Interviewer: What chemical problem does this site pose?

Designer: The target, an SRPBCC domain-containing protein from Bacillota, mixes oily side chains with glycine-rich loops and charged groups. A binder has to cover the oily parts while compensating any polar groups it takes away from water. All structures and binding effects here are computed predictions, not laboratory measurements.

Interviewer: The target sequence is: MDLIYEFFIHGEPEQIWNVIVSGQETKKVYFGSEIQSTFEIGSPVKYVGPGLDGPSTVHIHGKVLKYEPLKTFVHSYKGGNAYLGGDPRHKESRVSYTLDLIGSCTKLTLIHDHWSEGDPSYESTKKGWWMLLSSIKSLVETGKPLDFSLGLLHDYTE

The starting minibinder is: DEYEEEIIKKIKKLIDEIKNDPNNPELYQRLYSTVQIVYQFIDPEDKELKKIFKEALELLAEYRKR

A model of the two together, with the target as the first chain:
């Protein structure tokens, strides 16, 4: 089933776009990961940061499928080898970001589709998008990303 | 699940690295990012995963108090 999110953010499309495509900004909301890409159609996309395999762990990788500045960015999506790279049920999917200016706010639409059947990351990714997109909204509106670390601890208390 | 077992093993190793170098902020950043990302890829209801996540999150919480 496709994952679809719509967030309404007080800010200009340029502010939100910068958070999506600038490595220094993705680092703040993508759990320490910097996007790396030339944004040319067919070129690689990687989200790289501290992780299980070291300080430059590849968390997500894919290829640019569409890039229209300030409007849409589409790339294929697969979890890095450190986490799910060897699981045959986890195959390449697709992520689409779309911005629409609506009066004094910008709508950010995220679609994550082309899921493989039985992908073990589906439910956790679904939850993770809520957290990430909420953090983008906070960063654009307040200058600060959200910090979920203490909330995660409560999920694991017995 | 063999993928979960491998991930748990790697997290335990990172926790051990922290115990041997407890003032290294890079190790805590790795742990923080790892917990966030694993949480997005793996079912948090797994008993052994819950246990190791609790340990990791307690280390992160203690580090933040410093």
């Amino acid at each position: 089933m496709d994952l679809i999110y719509e967030f309404f953010i007080h800010g200009e499309p340029e502010q939100i776009w910068n958070v999506i495509v600038s490595g220094q900004e993705t680092k703040k909301v993508y759990f320490g990961s910097e996007i790396q890409s030339t944004f040319e159609i067919g070129s690689p996309v990687k989200y790289v940061g501290p992780g299980l395999d070291g300080p430059s762990t590849v968390h997500i990788h894919g290829k640019v499928l569409k890039y229209e500045p300030l409007k849409t960015f589409v790339h294929s999506y697969k979890g890095g080898n450190a986490y799910l790279g060897g699981d045959p049920r986890h195959k390449e999917s697709r992520v689409s970001y779309t911005l629409d200016l609506i009066g004094s706010c910008t709508k950010l639409t995220l679609i994550h589709d082309h899921w493989s059947e039985g992908d073990p990351s589906y439910e956790s990714t679904k939850k993770g998008w809520w957290m990430l997109l909420s953090s983008i909204k906070s960063l654009v509106e307040t200058g600060k990303p959200l910090d979920f670390s203490l909330g995660l601890l409560h999920d694991y208390t017995e | 699940d063999e993928y979960e077992e491998e991930i748990i093993k790697k997290i335990k190793k990172l926790i051990d690295e922290i115990k041997n170098d407890p003032n290294n902020p890079e190790l805590y950043q790795r742990l923080y990012s790892t917990v966030q990302i694993v949480y997005q890829f793996i079912d948090p209801e797994d008993k052994e995963l819950k246990k190791i996540f609790k340990e990791a999150l307690e280390l992160l919480a203690e580090y933040r108090k410093r």

What does the first variant, P44R+K50Q+L57I, do?

Designer: Predicted affinity stays about the same. The swaps fall in a binder loop and helix 3, but neither this variant nor the start settles into a reliable pose, so there are no contacts to interpret. The start remains the current lead.

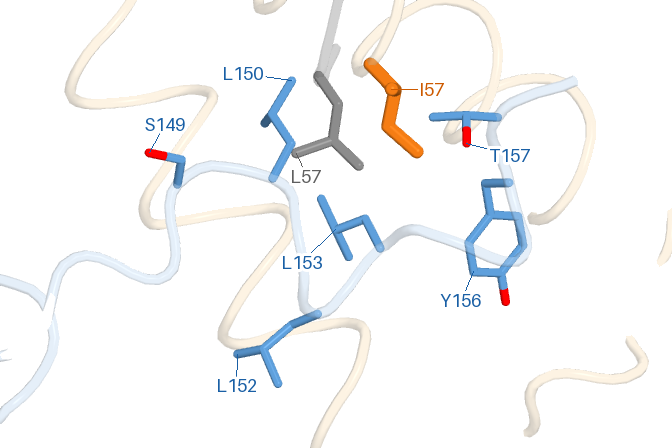
L57I near target Leu152, Leu153 and Tyr156, with the old side chain gray, the new one orange and target residues blue. Dashes in these pictures mark polar contacts in a single prediction; the text counts only contacts that most of the models share.

Interviewer: And E58R, reversing a charge on helix 3?

Designer: The modelled interaction is essentially unchanged. The binder's placement is still uncertain, and the swap is dropped.

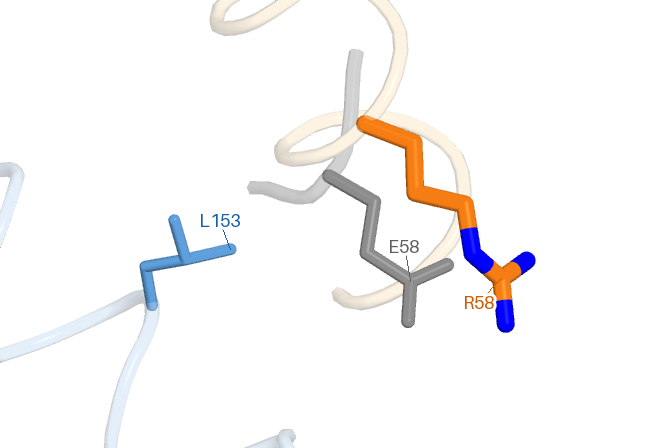
E58R beside target Leu153.

Interviewer: What about I11L in helix 1?

Designer: It is expected to enhance affinity, and becomes the current lead. A pose emerges in which binder Leu11 just brushes target Leu52. So light a contact hardly explains the gain; leucine may help by favoring a helix more than beta-branched isoleucine does.

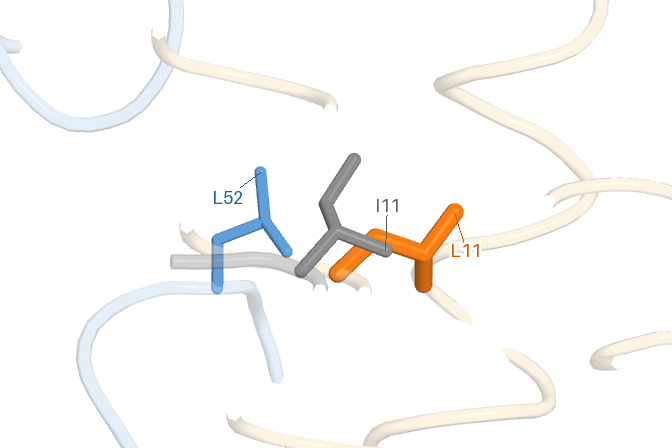
I11L beside target Leu52.

Interviewer: How does K54E fare on helix 3?

Designer: It is a poorer predicted binder. Binder Lys54 lies against target Tyr156, and with glutamate the pose becomes unreliable. Lysine's long hydrocarbon stem suits an aromatic ring, while an acid may be repelled by nearby target Glu158.

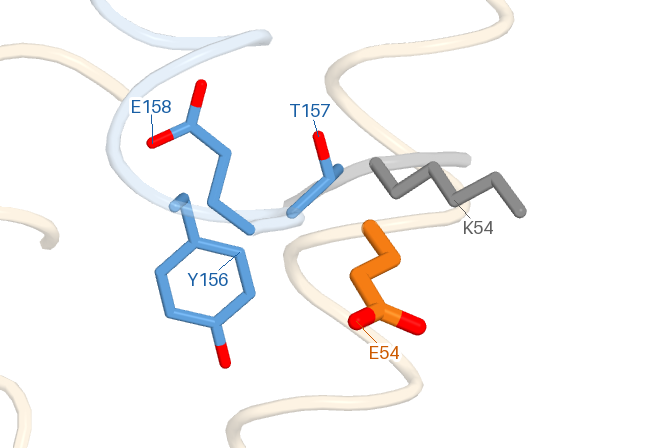
K54E near target Tyr156, Thr157 and Glu158.

Interviewer: Q29M, on helix 2?

Designer: Expected affinity hardly moves. Glutamine and methionine both only graze target Pro50, so the extra hydrophobicity probably has little to bury against.

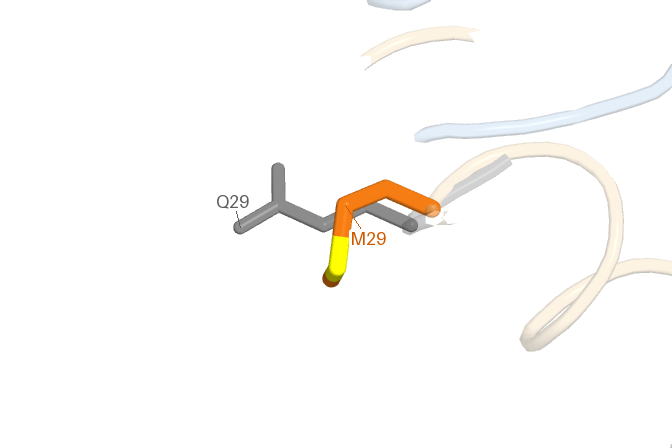
Q29M, with no target residue close enough to draw.

Interviewer: And K54D?

Designer: The modelled interaction gets weaker. Aspartate makes no lasting target contact. Binder Phe53 also leaves target Tyr156, and binder Gln36 loses its hydrogen bond to the backbone of target Phe148. Both acids now suggest that negative charge fits poorly at position 54.

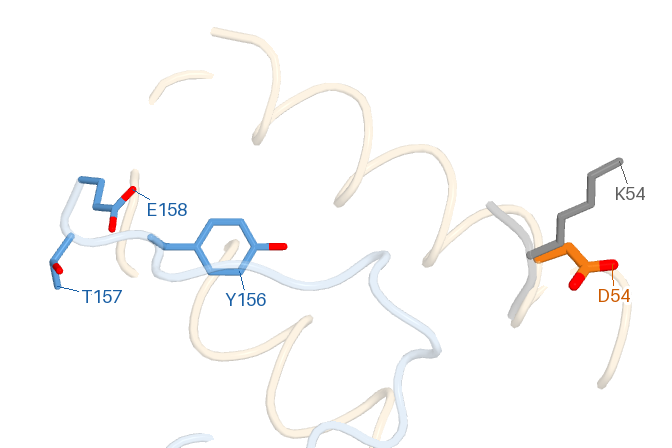
K54D near target Tyr156, Thr157 and Glu158.

Interviewer: What happens with E26Y+F53K+R64N?

Designer: The combination is expected to reduce affinity, and leaves no dependable pose. Binder Glu26 had no stable contact, but on helix 3, Phe53 covered target Leu152 and Tyr156, and Arg64 formed a salt bridge with target Asp147. Either loss could matter.

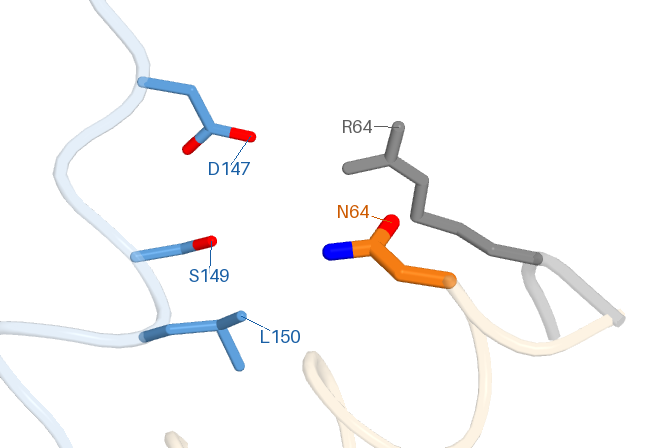
R64N near target Asp147, Ser149 and Leu150.

Interviewer: Q40G removes a side chain from helix 2. What follows?

Designer: Predicted binding is about level. Binder Gln40 rests on target Ser124, Gly128 and Met131, whereas glycine only skims target Ser124 and Lys127. New contacts may compensate: binder Ile37, Val38 and Phe41 reach target His59, Tyr83 and Leu84, respectively. The current lead keeps glutamine.

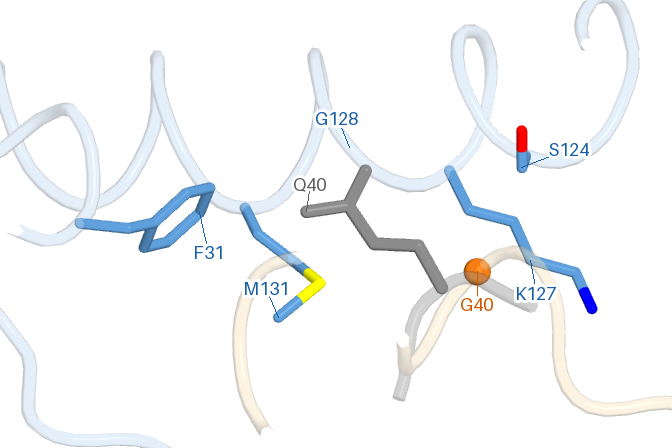
Q40G near target Ser124, Lys127, Gly128 and Met131.

Interviewer: And K10H+Q36K+A61K, one swap in each helix?

Designer: That is a far poorer predicted binder, with no trustworthy pose. Binder Lys10 had a salt bridge to target Asp53, Gln36 sat against target Phe31 and Phe148, and Ala61 lightly touched target Leu153. Losing the bridge or putting charge beside those rings could be costly, but the effects cannot be separated.

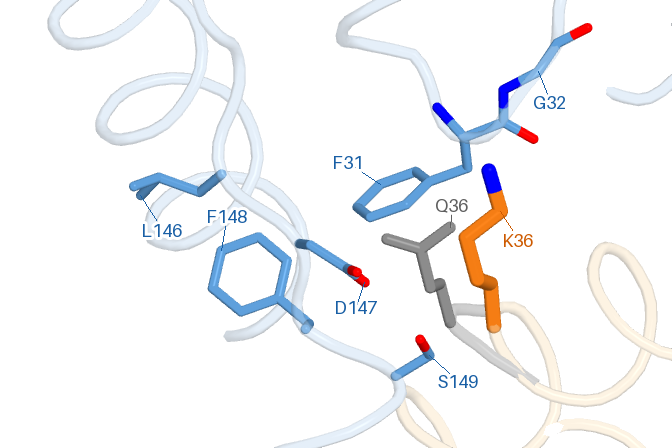
Q36K near target Phe31, Asp147 and Phe148.

Interviewer: What about I37F+D43S+K50R?

Designer: The modelled interaction gets much stronger, and all three swaps enter the current lead. On helix 2, binder Phe37 keeps isoleucine's contacts with target Phe31 and Tyr83 and adds His59, plausibly filling an aromatic hollow more fully. On helix 3, binder Arg50 stays on target Tyr156 and gains a salt bridge to Glu158. Binder loop position 43 has no persistent contact before or after. No swap can take sole credit.

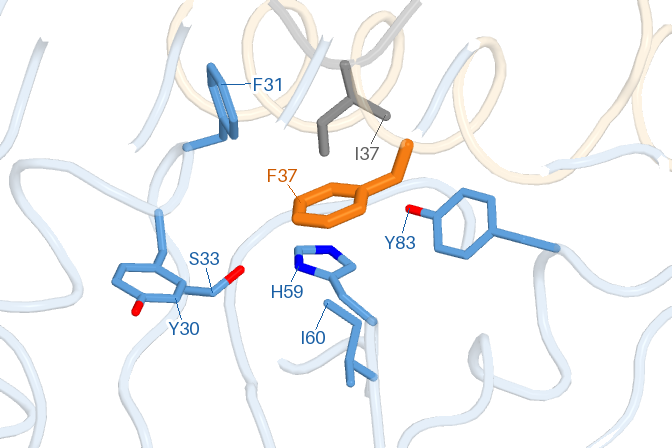
I37F among target Tyr30, Phe31, His59 and Tyr83.

Interviewer: Y32K+Q36M+F41L, all on helix 2?

Designer: Together they are expected to reduce affinity sharply. Binder Tyr32 packed on target Phe31 and Phe148 and hydrogen-bonded to the Phe148 backbone; lysine gives that up for a salt bridge to target Asp147. Binder Phe41 spanned target Ile60, Tyr77, Gly79, Tyr83 and His90, of which leucine keeps only Tyr83. Binder Met36 broadens its contacts, but the lost rings may outweigh that.

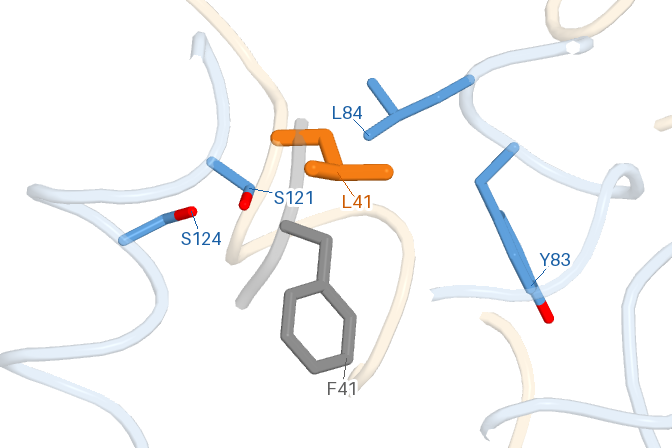
F41L near target Tyr83, Leu84 and Ser124, with the old binder laid onto the new pose.

Interviewer: And Q36M by itself?

Designer: It makes no appreciable difference to predicted affinity. Methionine extends glutamine's contact with target Phe31 to Phe148 and Leu152. However, binder Tyr32 stops packing on Phe148 and binder Tyr39 leaves target Ser124, so gains and losses may cancel. The current lead stands.

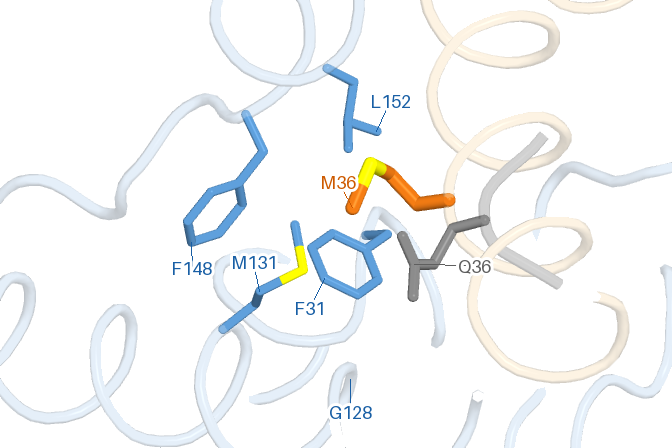
Q36M among target Phe31, Phe148 and Leu152.

Interviewer: What of Q36M+V38I+E45Q?

Designer: It is a better predicted binder and becomes the current lead. Binder Met36 occupies the same oily patch, Ile38 sits on target Tyr83 as valine did, and Phe37 now also reaches target Tyr30 and Ser33. Binder loop position 45 stays out of regular contact. Since Q36M alone was neutral, the gain may come from the larger Ile38, the removed negative charge, or the swaps cooperating.

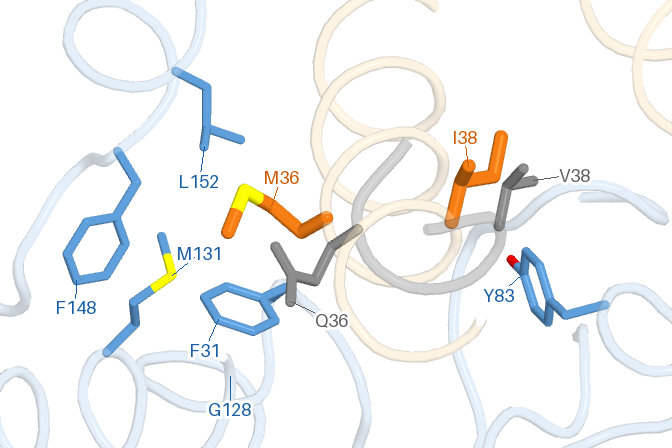
Q36M and V38I near target Phe31, Tyr83, Phe148 and Leu152.

Interviewer: How does F41L+K54I+A61K compare?

Designer: The modelled interaction weakens. Binder Leu41 keeps target Ile60, Gly79 and Tyr83 but loses His59, Tyr77 and Leu84. Binder Ile54 still meets target Tyr156, and Lys61 lies more fully against target Leu150 and Leu153 than alanine did. An underfilled pocket at 41 is a plausible cause, though not an isolated one.

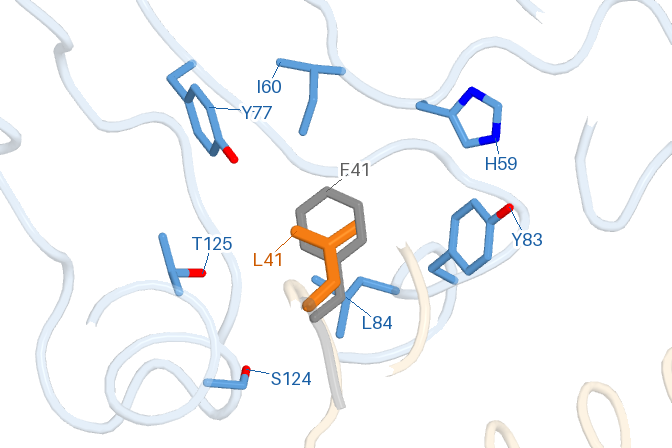
F41L among target His59, Ile60, Tyr77, Tyr83 and Leu84.

Interviewer: And Y32K alone?

Designer: It is expected to reduce affinity. Binder Lys32 pairs with target Asp147, but tyrosine's packing on target Phe31 and Ser149 and its hydrogen bond to the Phe148 backbone disappear. A salt bridge, which must compete with water, apparently cannot replace a ring that both packs and hydrogen-bonds.

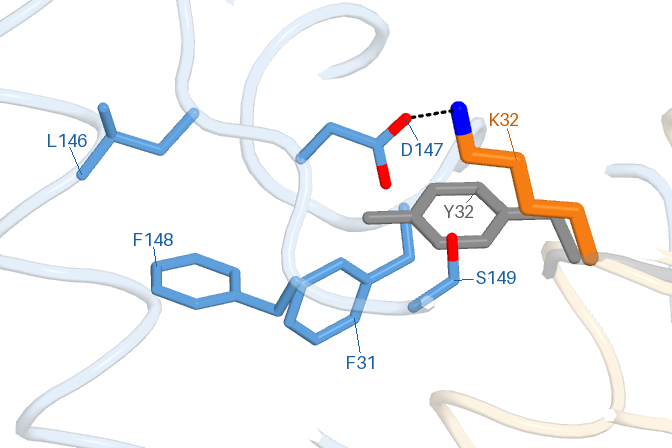
Y32K near target Phe31, Asp147, Phe148 and Ser149.

Interviewer: F41L+K51E+F53Q?

Designer: This variant is a poorer predicted binder. Binder Leu41 again falls short of target His59 and Tyr77. On helix 3, binder Gln53 keeps phenylalanine's contact with target Tyr156 and adds a hydrogen bond, while position 51 has no regular partner either way. Every variant carrying F41L has lost ground, but always alongside other swaps.

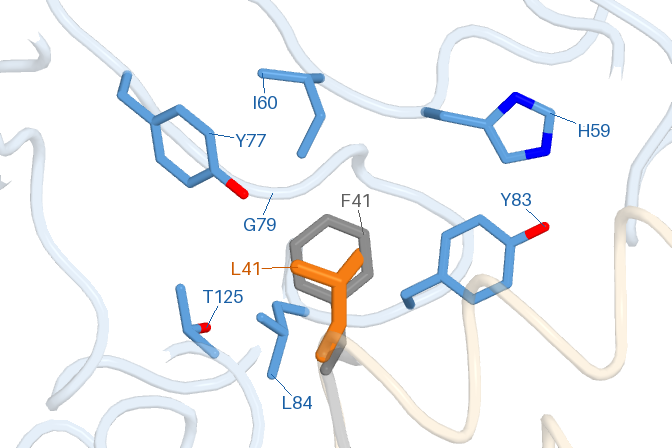
F41L among target His59, Ile60, Tyr77, Gly79 and Tyr83.

Interviewer: What does Y32K+T34S+K54I do?

Designer: The modelled interaction gets much weaker. Binder Lys32 makes the same trade as before. On helix 2, binder Ser34 keeps threonine's hydrogen bond to the backbone of target Leu52 but, lacking the methyl, loses packing on target Gly51. Binder Ile54 stays on target Tyr156. The drop exceeds that of Y32K alone, suggesting that one or both companions add a cost.

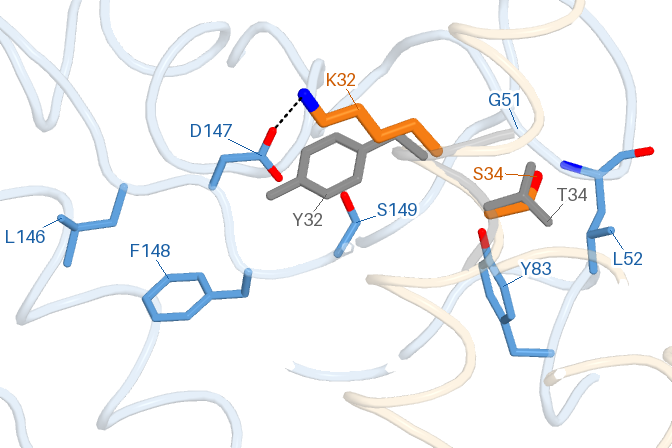
Y32K and T34S near target Gly51, Leu52, Asp147 and Phe148.

Interviewer: And I7Y+I42Q+R64I?

Designer: It is expected to reduce affinity greatly. On helix 1, binder Ile7 touches both target Leu52 and Tyr83; tyrosine gains hydrogen bonds to the backbone of target Tyr83 and Leu84 but leaves Leu52. Binder Ile64 cannot make arginine's salt bridge to target Asp147. Binder position 42 keeps its backbone hydrogen bond to target Ser124. The losses in helices 1 and 3 are likelier causes.

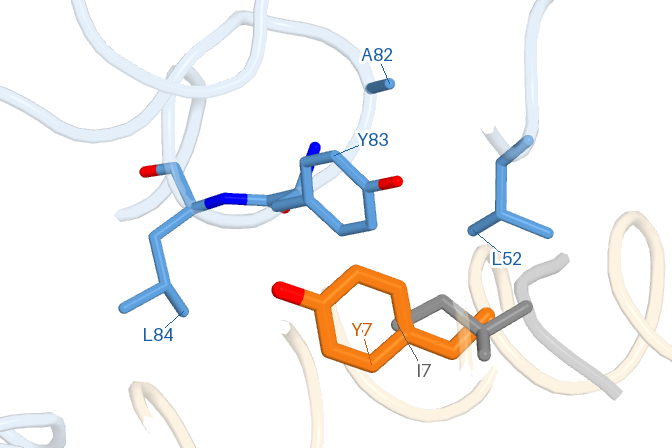
I7Y near target Leu52, Tyr83 and Leu84.

Interviewer: What about T34Q+Y39W+S43V?

Designer: It is a much poorer predicted binder. Binder Gln34 loses threonine's packing and hydrogen bond with target Leu52. Binder Trp39 keeps tyrosine's contacts with target Met131 and Leu152 and spreads onto Ser124, Lys127 and Gly128. Meanwhile, binder Val43 loses the backbone hydrogen bond to target Ser124, and binder Gln40 loses one to target Thr125. The added bulk may nudge helix 2 out of place.

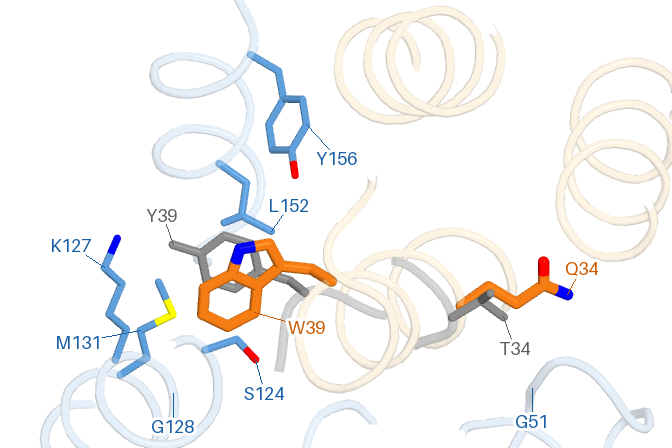
Y39W and T34Q near target Gly51, Ser124, Met131 and Leu152.

Interviewer: Which design comes out best overall?

Designer: The one carrying I11L+Q36M+I37F+V38I+D43S+E45Q+K50R. It is a far better predicted binder than the start, with a confidently modelled interface.

Its sequence is: DEYEEEIIKKLKKLIDEIKNDPNNPELYQRLYSTVMFIYQFISPQDKELRKIFKEALELLAEYRKR

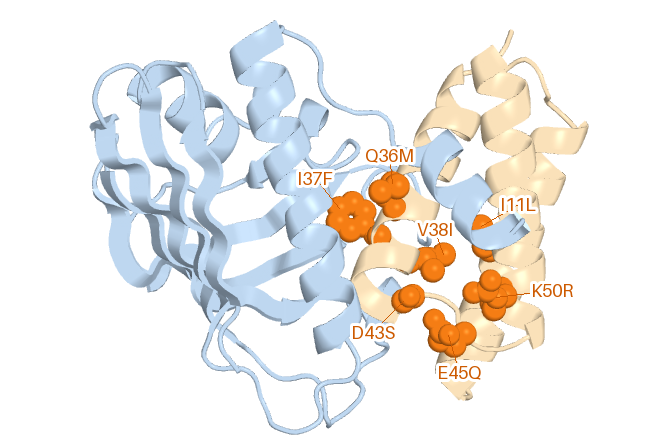
The final complex, with the target pale blue, the binder pale orange and side chains that differ from the start as orange spheres.

Interviewer: So what does this target want from a binder?

Designer: The predictions favor an aromatic-rich helix 2 at the center. Binder Phe37 and Phe41 fill the region around target His59 and Tyr83, with Ile38 alongside, and Tyr32 both packs on target Phe31 and bonds to the Phe148 backbone. Binder Met36 and Tyr39 cover target Leu152. Small, polar Thr34 fits the target's Leu52 loop, while the binder backbone at 40, 42 and 43 hydrogen-bonds to target Ser124 and Thr125.

On the flanks, they favor aliphatic binder Ile7 and Leu11 near target Leu52, and binder Arg50, Phe53, Lys54 and Leu57 around target Tyr156. Positive binder Lys10 and Arg64 meet target Asp53 and Asp147.

The clearest things to avoid are an acid at binder position 54 and lysine at 32. Shrinking Phe41, replacing Thr34, enlarging Ile7 or Tyr39, and removing the flanking salt bridges also look unfavorable in the predictions, though those changes appear only in combinations.